Notebook: antibody Fv designs against a DUF4325 domain-containing protein

Target, a DUF4325 domain-containing protein from Prevotellaceae: MATIKINDHITLNQGITSEEGEPIYKLIVDSLSKNEDVTLDFKDVTFLTTAFLNVVIGTLYKDYTSEQLQSKLHVQNINDETAARIKKVTTNAKAFYENEAKFNEAVDSSIYGNM
Starting antibody Fv, with H: the heavy and L: the light chain, each numbered sequentially: VH: EVQLVQSGAEVKKPGASVKVSCKASGYTITIYVTYWVRQAPGQGLEWIGEIIPQYKYTNFNEKFKSRATLTVDTSTSTAYLELSSLRSEDTAVYYCARDDFDDYWGQGTLVTVSS VL: DIQMTQSPSSLSASVGDRVTITCKASQNIEKDLAWFQQKPGKAPKGLIRSASTLQSGVPSRFSGSGSGTDFTLTISSLQPEDFATYYCQQQYGARWTFGQGTKVEIK

This is the structural model for those sequences.
């Protein structure tokens, strides 16, 4: 079990850029690759952009299912604004990567279906 | 098949409480946001609040915040809305809904508050 | 809270008509706007989210447009099953709000 304090990775208590999110994303993936739970702690965070949250949370849906993330990825100390942003980012990411998976599946089926 | 099945109609006196259930089947209730909407006779839709079990998070329309409670029982795959200190203007059909790219709705539960 | 105002409150139309319903937000909500259809005695049905994205199974005669504060639902050729009440809903804020509804009736 790992706890990642978001405020340790940002400046002025604000998560603004994709670049700020990348180290956090890598820490999450490191824990998940070891089959470990990870908790994101938003204590003292005053502002978050969609760009930051897309990198930290949204991109996880590329390689992990909703079931995996529901069981392994936890959050704490979120306020109403943060919850709304995470919900929006999560919904968009599920939709985007689900469509990408359907495209890849169709390509694979086309290749193998004629064998 | 995704389904949301709600509890039956209720008749209550002013000052009582009501607890409406919403049983989910065909999916894991904790992965999705569940929200609640009501509709008074002849009136429009009114958002009551939401529960995001993954984030241990609830949020409410300010109108209901002091009187409403949202919970999820994962063992029975059931969401609950409890509304206390009922008044005649709480007479409405209450709906649960699953929010994601595609949404699914319960059939509605009529709650009548009268003498 | 973010208030949503629909126009018109009701309209009468014939099968085959082009129908336009507007929704105005009290503040910028980007594209975080959904449209719902409701028939009497039934639960609402989602039509569009993110202002313009059709939900699964929704006929292509439905379309949504707009961003910021001004949004439009269009039915290009009204069908008998489209006589219903339509609601917009902002999904931008932490607390969602519906518009007042627009009833589409047979002329």
């Amino acid at each position: 079990m790992a706890t990642i304090k978001i405020n340790d990775h940002i400046t002025l208590n604000q998560g603004i850029t994709s670049e700020e999110g990348e180290p956090i994303y890598k820490l999450i993936v490191d824990s998940l690759s070891k089959n470990e739970d990870v908790t994101l702690d938003f204590k003292d965070v005053t502002f978050l952009t969609t760009a930051f949250l897309n990198v930290v949370i949204g991109t996880l849906y590329k390689d992990y299912t909703s079931e995996q993330l529901q069981s392994k990825l936890h959050v704490q100390n979120i306020n109403d604004e943060t919850a709304a942003r995470i919900k929006k980012v999560t919904t968009n990411a599920k939709a985007f990567y689900e469509n990408e998976a359907k495209f890849n599946e169709a390509v694979d089926s086309s290749i193998y279906g004629n064998m | 098949e995704v389904q949301l099945v709600q509890s039956g109609a209720e008749v209550k006196k002013p000052g009582a409480s009501v607890k409406v259930s919403c049983k989910a089947s065909g999916y894991t209730i904790t992965i999705y946001v569940t929200y609640w909407v009501r509709q008074a006779p002849g009136q429009g839709l009114e958002w009551i609040g939401e529960i995001i079990p993954q984030y241990k998070y609830t949020n409410f329309n300010e109108k209901f915040k002091s009187r409403a409670t949202l919970t999820v029982d994962t063992s029975t795959s059931t969401a609950y809305l409890e509304l206390s200190s009922l008044r005649s203007e709480d007479t409405a059909v209450y709906y649960c809904a699953r929010d994601d790219f595609d949404d699914y709705w319960g059939q509605g539960t009529l709650v009548t508050v009268s003498s | 809270d973010i208030q949503m105002t629909q126009s018109p409150s009701s309209l009468s139309a014939s099968v085959g008509d082009r129908v336009t319903i507007t929704c105005k937000a009290s503040q910028n909500i980007e594209k975080d706007l959904a449209w719902f259809q409701q028939k009497p005695g039934k639960a609402p049905k989602g039509l569009i989210r993110s202002a313009s994205t059709l939900q699964s199974g929704v006929p292509s005669r439905f379309s949504g447009s707009g961003s910021g504060t001004d949004f439009t639902l269009t039915i290009s050729s009204l069908q008998p099953e489209d006589f219903a009440t339509y609601y917009c809903q902002q999904q931008y804020g932490a607390r969602w709000t519906f518009g007042q509804g627009t009833k589409v009736e047979i002329k």
All structures here were modelled, and each verdict on binding was computed from how a structure prediction model judged the interface; nothing was measured.

1. The first design carried H:Asp100→Thr, L:Asp32→Glu and L:Arg95→His. In the starting antibody, the reference, H:Asp100 grazed the target's Thr91 and Lys94, L:Asp32 packed against and formed a salt bridge with its Lys88, and L:Arg95 grazed its Asp80. The thing to know about this trio is that it was predicted to weaken the interaction with the target, so the reference stayed. L:Glu32 kept both contacts with Lys88, while H:Thr100 and L:His95 held nothing steadily. The unmutated L:Glu30 lost its salt bridge with Lys88, but these shifts did not clearly explain the result.

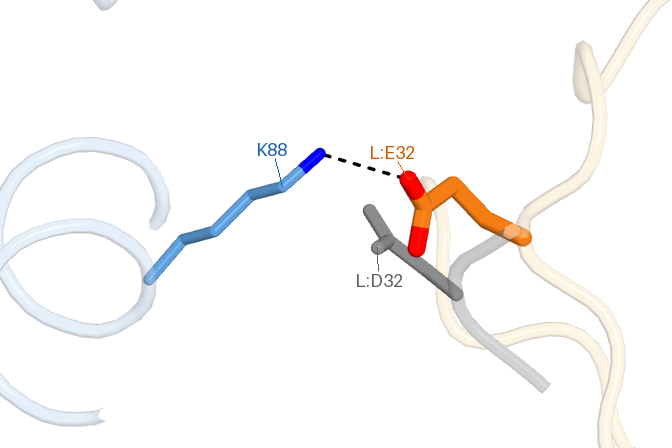
L:Asp32→Glu beside the target's Lys88, with the old side chain gray, the new one orange and the target blue. Dashes in these pictures mark polar contacts in a single prediction; the text counts only contacts that most of the models share.

2. The next design combined H:Gln54→Leu, H:Asp100→Thr and L:Arg95→Lys. H:Gln54 had packed on the target's Gln70; H:Asp100 and L:Arg95 had made only the light touches noted above. The triple variant was predicted to bind far less strongly than the reference, which was kept. The model did not settle on a reliable placement, so there were no contacts from which to read a cause.

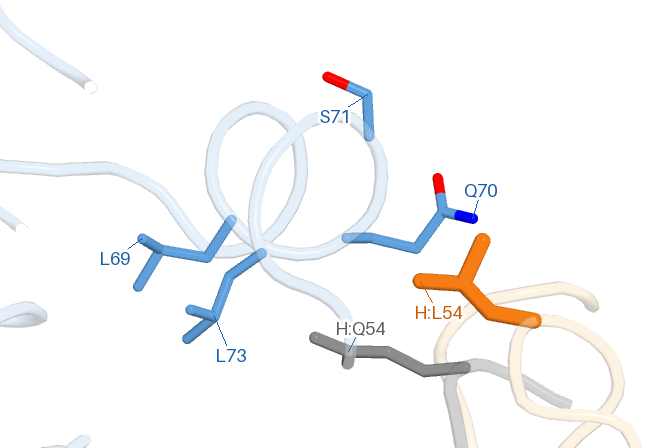
H:Gln54→Leu, laid onto the earlier design's pose, near the target's Leu69, Gln70, Ser71 and Leu73.

3. Three mutations in CDR-H2 came together: H:Gln54→Leu, H:Tyr55→Glu and H:Tyr57→Lys. H:Gln54 had packed on the target's Gln70, H:Tyr55 on its Val75, Ile78 and Ile86, and H:Tyr57 on its Ile78, Asp80 and Ala83, with a hydrogen bond to Asp80. In this variant, the bond with the target was predicted to be weaker than in the reference, which stood. H:Leu54 moved to Thr90, H:Glu55 kept its packing and added a hydrogen bond to the backbone of Lys87, and H:Lys57 formed a salt bridge with Asp80. One possible reason is that a charged H:Glu55 suited the greasy Val75, Ile78 and Ile86 poorly.

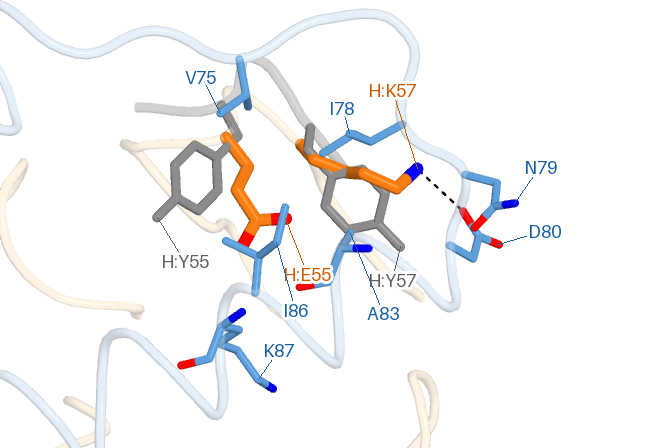
H:Tyr55→Glu and H:Tyr57→Lys near the target's Val75, Ile78, Asp80, Ala83, Ile86 and Lys87.

4. This design held H:Ile31→Leu, H:Phe101→Tyr and L:Ala94→Pro. H:Ile31 had packed on the target's Ser66, Glu67 and Gln70, H:Phe101 on its Ala95, and L:Ala94 on its Asp80. With all three present, the binder's hold on the target was predicted to tighten, and this design became the reference. H:Leu31 kept its packing and gained a hydrogen bond from its backbone to Lys94. H:Tyr101 stayed on Ala95, L:Pro94 reached Glu81 as well as Asp80, and H:Thr30 gained hydrogen bonds to Gln70. The added polar contacts may have helped, though the mutations were not separated.

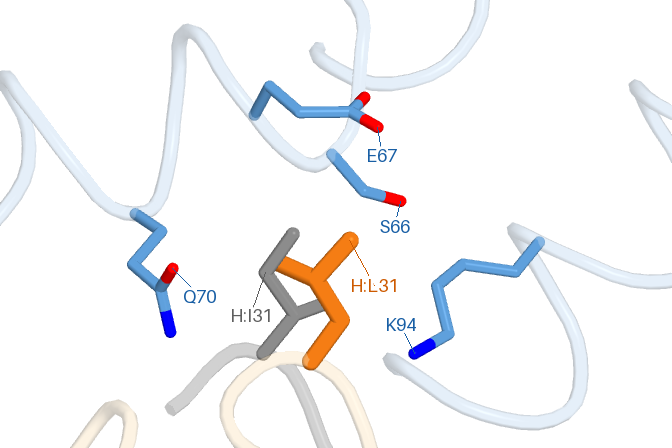
H:Ile31→Leu near the target's Ser66, Glu67, Gln70 and Lys94.

5. H:Thr28→Ser, L:Pro94→Thr and L:Trp96→Leu were tried next. H:Thr28 had no steady target contact, L:Pro94 packed on the target's Asp80 and Glu81, and L:Trp96 only skimmed its Lys87. Predicted affinity class: badly compromised, with the reference unchanged. Contacts at the three mutated sites looked much as before. Elsewhere, H:Thr30 lost its backbone hydrogen bond to Gln70, H:Tyr55 its hydrogen bond to Thr90, and L:Arg95 its salt bridge with Asp80. Those polar losses fit the prediction, but do not show which mutation caused them.

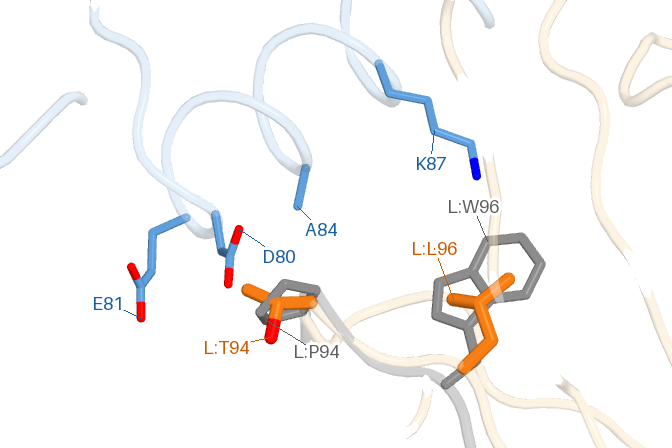
L:Pro94→Thr and L:Trp96→Leu near the target's Asp80, Glu81, Ala84 and Lys87.

6. Here the mutations were H:Leu31→Gly, H:Tyr101→Lys and L:Trp96→Lys. H:Leu31 had packed on the target's Ser66, Glu67 and Gln70, H:Tyr101 on its Ala95, and L:Trp96 had skimmed its Lys87. By prediction, the combination was likely a severe setback, and the reference remained. H:Gly31 kept only backbone hydrogen bonds, to Gln70 and Lys94. H:Lys101 stayed on Ala95 and paired with Glu98, while L:Lys96 brought a second positive charge close to Lys87. Glycine's lack of a side chain to pack with may have contributed.

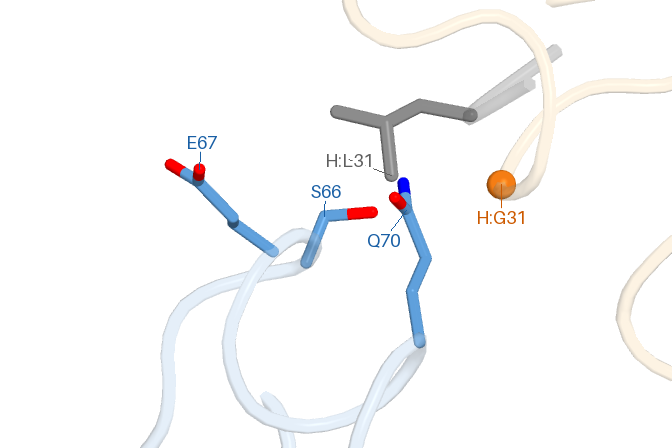
H:Leu31→Gly near the target's Ser66, Glu67 and Gln70.

7. H:Leu31→Ile, H:Asp99→Leu and L:Glu30→Lys came next. H:Leu31 had the packing and backbone hydrogen bond described above, H:Asp99 lightly met the target's Lys87, and L:Glu30 formed a salt bridge with its Lys88. The thing to know about this trio is that it was predicted to leave the interaction with the target about as it was; the reference was retained. H:Ile31 packed on Ser66, Glu67 and Lys94 and kept its backbone hydrogen bond to Lys94. H:Leu99 and L:Lys30 had no steady contact, but H:Tyr35 gained a hydrogen bond to Lys87 and H:Tyr101 one to Asn92. Gains and losses may have roughly cancelled.

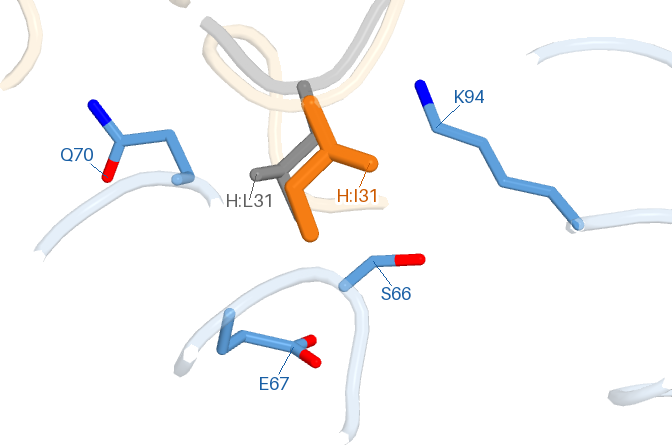
H:Leu31→Ile near the target's Ser66, Glu67, Gln70 and Lys94.

8. H:Thr30→Asn, H:Tyr55→Asn and L:Pro94→His were combined. H:Thr30 had hydrogen-bonded to the target's Gln70, H:Tyr55 had packed on its Val75 and Ile86 and hydrogen-bonded to its Thr90, and L:Pro94 had packed on its Asp80 and Glu81. This variant was predicted to bind far less strongly, and the reference held its place. The modelled binder sat differently on the target: H:Asn30 grazed Ser18, H:Asn55 packed on Phe96, and L:His94 met Lys88, Thr91 and Asn92. Asparagine, small and polar, was perhaps a poor substitute for tyrosine against Val75 and Ile86.

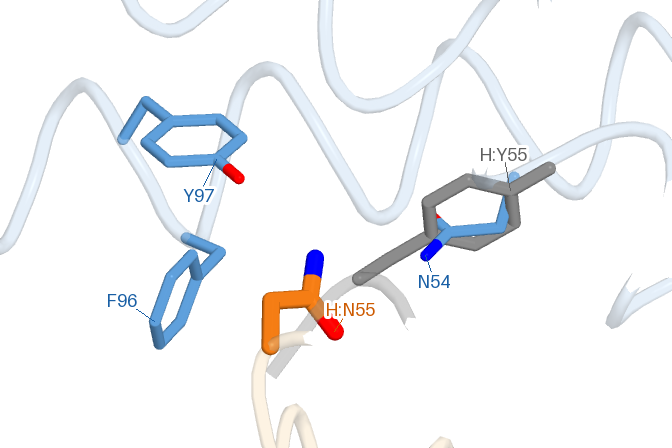
H:Tyr55→Asn, with the old binder laid onto the new pose, near the target's Asn54, Phe96 and Tyr97.

9. The mutations were H:Asp100→Glu, H:Tyr101→Thr and L:Gly93→Tyr. H:Asp100 had brushed the target's Thr91, H:Tyr101 had packed on its Ala95, and L:Gly93 had touched nothing steadily. In this variant, the bond with the target was predicted to be weaker than in the reference, which was not replaced. H:Glu100 grazed Thr91 and Lys94, H:Thr101 only grazed Thr91 and Ala95, and L:Tyr93 lightly met Glu81. Threonine's smaller side chain, without an aromatic ring, may have given up useful packing at Ala95.

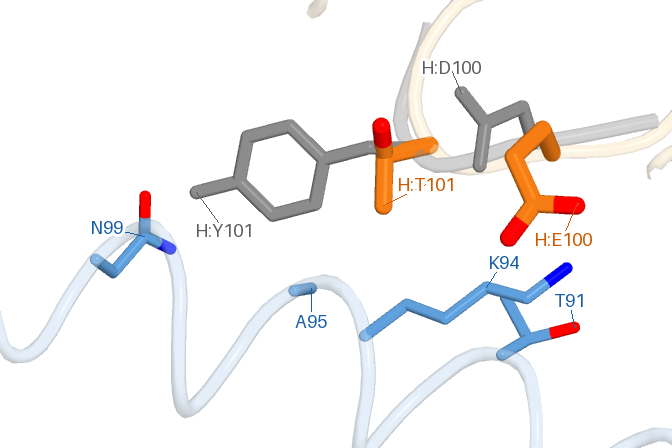
H:Tyr101→Thr and H:Asp100→Glu near the target's Thr91, Lys94, Ala95 and Asn99.

10. This design contained H:Val33→Thr, H:Tyr55→Trp and L:Trp96→Tyr. H:Val33 had packed on the target's Lys87, H:Tyr55 on its Val75 and Ile86 with a hydrogen bond to Thr90, and L:Trp96 had skimmed Lys87. With these mutations together, the hold on the target was predicted to tighten; the design became the reference. H:Thr33 still packed on Lys87, H:Trp55 covered Leu73, Val75 and Ile86, and L:Tyr96 hydrogen-bonded to Lys87. H:Asp99 also gained a salt bridge with Lys87. Tryptophan's larger aromatic surface may have suited the greasy patch, but its share of the gain was not isolated.

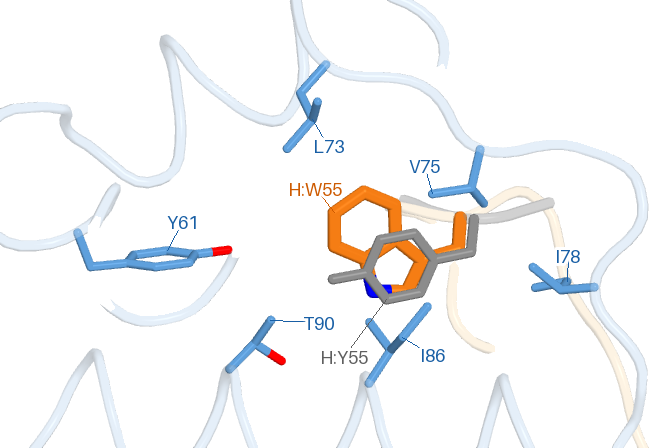
H:Tyr55→Trp near the target's Tyr61, Leu73, Val75, Ile78, Ile86 and Thr90.

11. H:Leu31→Met, H:Trp55→Phe and L:Pro94→Tyr followed. H:Leu31 had packed on the target's Ser66, Glu67 and Gln70, H:Trp55 on its Leu73, Val75 and Ile86, and L:Pro94 on its Asp80. Predicted affinity class: severely compromised, so the reference carried on. H:Met31 no longer packed on Gln70, H:Phe55 met Val75, Ile78, Ile86 and Lys87, and L:Tyr94 stayed on Asp80. Away from the mutations, L:Arg95 lost its salt bridge with Asp80, which may have contributed to the predicted loss.

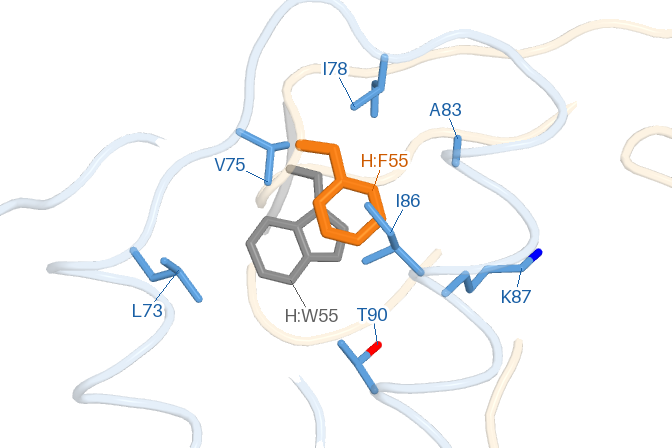
H:Trp55→Phe near the target's Leu73, Val75, Ile78, Ala83, Ile86, Lys87 and Thr90.

12. The trio was H:Asp100→Gly, L:Asp32→Asn and L:Tyr96→Pro. H:Asp100 had brushed the target's Thr91, L:Asp32 had packed on and paired with its Lys88, and L:Tyr96 had hydrogen-bonded to its Lys87. It was likely a setback, according to the prediction, and the reference was left in place. H:Gly100 still brushed Thr91, L:Asn32 barely reached Lys88, and L:Pro96 had no steady contact. Neutral asparagine could not form a salt bridge with Lys88, a plausible part of the loss.

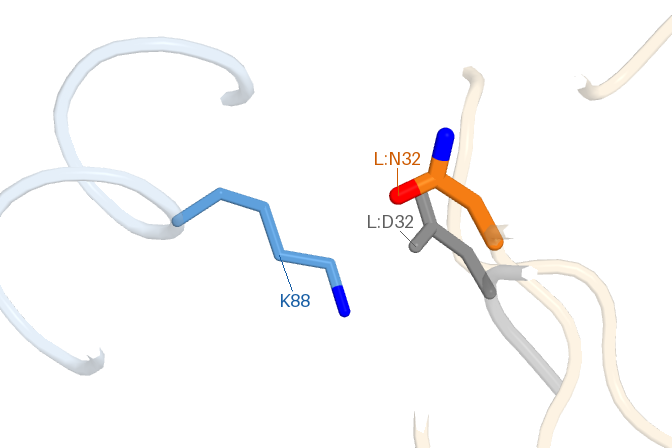
L:Asp32→Asn beside the target's Lys88.

13. H:Leu31→Phe, L:Arg95→Tyr and L:Tyr96→Asp were introduced together. H:Leu31 had its packing on the target's Ser66, Glu67 and Gln70, L:Arg95 its salt bridge with Asp80, and L:Tyr96 its hydrogen bond to Lys87. The thing to know about this trio is that it was predicted to weaken the interaction with the target greatly; the reference persisted. No trustworthy placement emerged, so new contacts could not be described. L:Tyr95 could not have supplied the positive charge that had faced Asp80, which may be part of the reason.

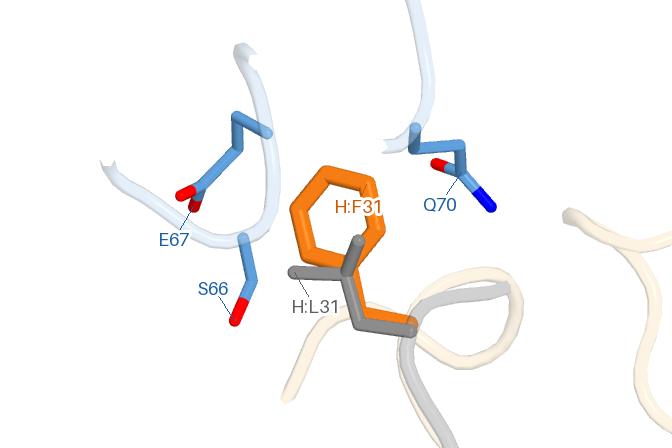
H:Leu31→Phe, laid onto the earlier design's pose, near the target's Ser66, Glu67 and Gln70.

14. H:Gln54→Glu, H:Asn59→Val and H:Asp100→Gly were tested. H:Gln54 had hydrogen-bonded to the target's Tyr61 and packed on its Gln70, H:Asn59 had scarcely touched its Asp80, and H:Asp100 had brushed its Thr91. This variant was predicted to bind more strongly than the reference, and it took over that role. H:Glu54 formed a salt bridge with Lys94, H:Val59 packed on Asp80, and H:Gly100 still brushed Thr91. The new pairing of opposite charges at Lys94 was a likely contributor, though not one tested alone.

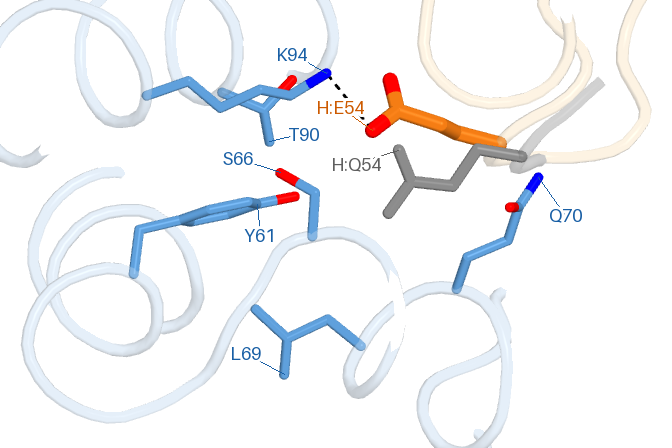
H:Gln54→Glu near the target's Tyr61, Ser66, Leu69, Gln70, Thr90 and Lys94.

15. The mutations were H:Ile52→Phe, H:Glu54→Arg and L:Asp32→Phe. H:Ile52 had packed on the target's Lys87, H:Glu54 had paired with its Lys94, and L:Asp32 with its Lys88. In this variant, the bond with the target was predicted to be much weaker than in the reference, which was kept. Again the model gave no dependable placement. Two acids that had faced lysines were gone, which could account for some of the loss.

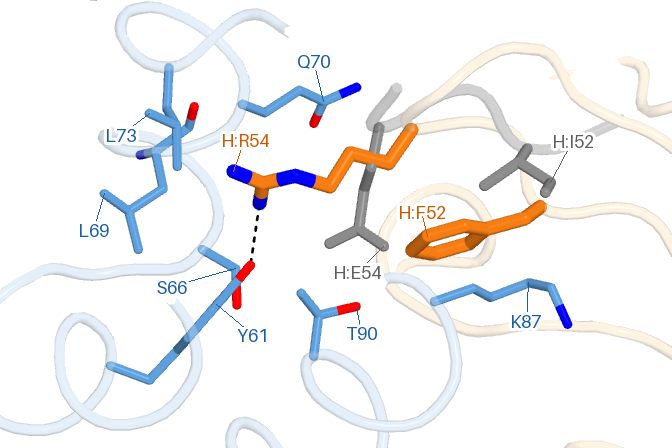
H:Glu54→Arg and H:Ile52→Phe near the target's Tyr61, Gln70, Leu73, Lys87 and Thr90.

The best design overall was the one from entry 14, predicted to bind far better than the starting antibody: VH: EVQLVQSGAEVKKPGASVKVSCKASGYTITLYTTYWVRQAPGQGLEWIGEIIPEWKYTVFNEKFKSRATLTVDTSTSTAYLELSSLRSEDTAVYYCARDGYDDYWGQGTLVTVSS VL: DIQMTQSPSSLSASVGDRVTITCKASQNIEKDLAWFQQKPGKAPKGLIRSASTLQSGVPSRFSGSGSGTDFTLTISSLQPEDFATYYCQQQYGPRYTFGQGTKVEIK

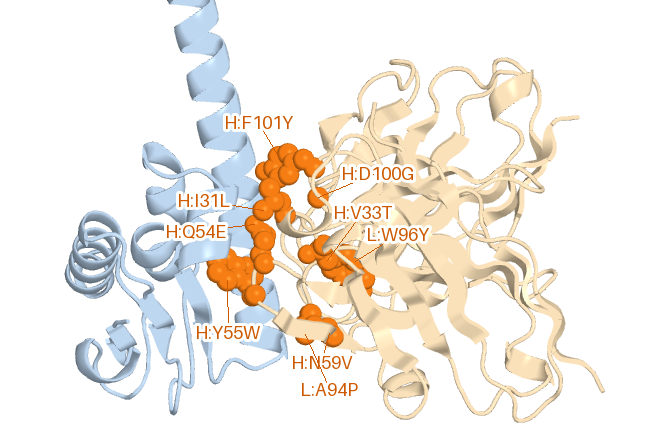
The whole final complex, with the target pale blue, the binder pale orange and the side chains that differ from the start as orange spheres.

Taken together, the predictions favored acids facing the target's lysines: H:Glu50 and H:Asp99 at Lys87, H:Glu54 at Lys94 and L:Asp32 at Lys88. The support was uneven: H:Glu50 was never varied, and the one combination that replaced both H:Asp99 and L:Glu30 was predicted to bind about as well as its reference. At H:55, a large aromatic was favored over Val75 and Ile86, with Trp in the best design; Glu, Asn and Phe all appeared in weaker combinations. At H:31, Leu or Ile suited Ser66 and Glu67, while Gly, Met and Phe came with large predicted losses. H:Tyr57, H:Val59 and L:Arg95 gathered around Asp80, and H:Tyr101 served better at Ala95 than Thr or Lys did in their combinations. On the light chain, the best design kept L:Pro94 against Asp80 and Glu81 and L:Tyr96 at Lys87. The predictions advised against removing the acid at L:32, placing positive charge at H:54 or L:96, or replacing L:Arg95. Because mutations always came in threes, these remain preferences rather than isolated effects; H:Gly100, for one, appeared in both a weaker and a stronger design.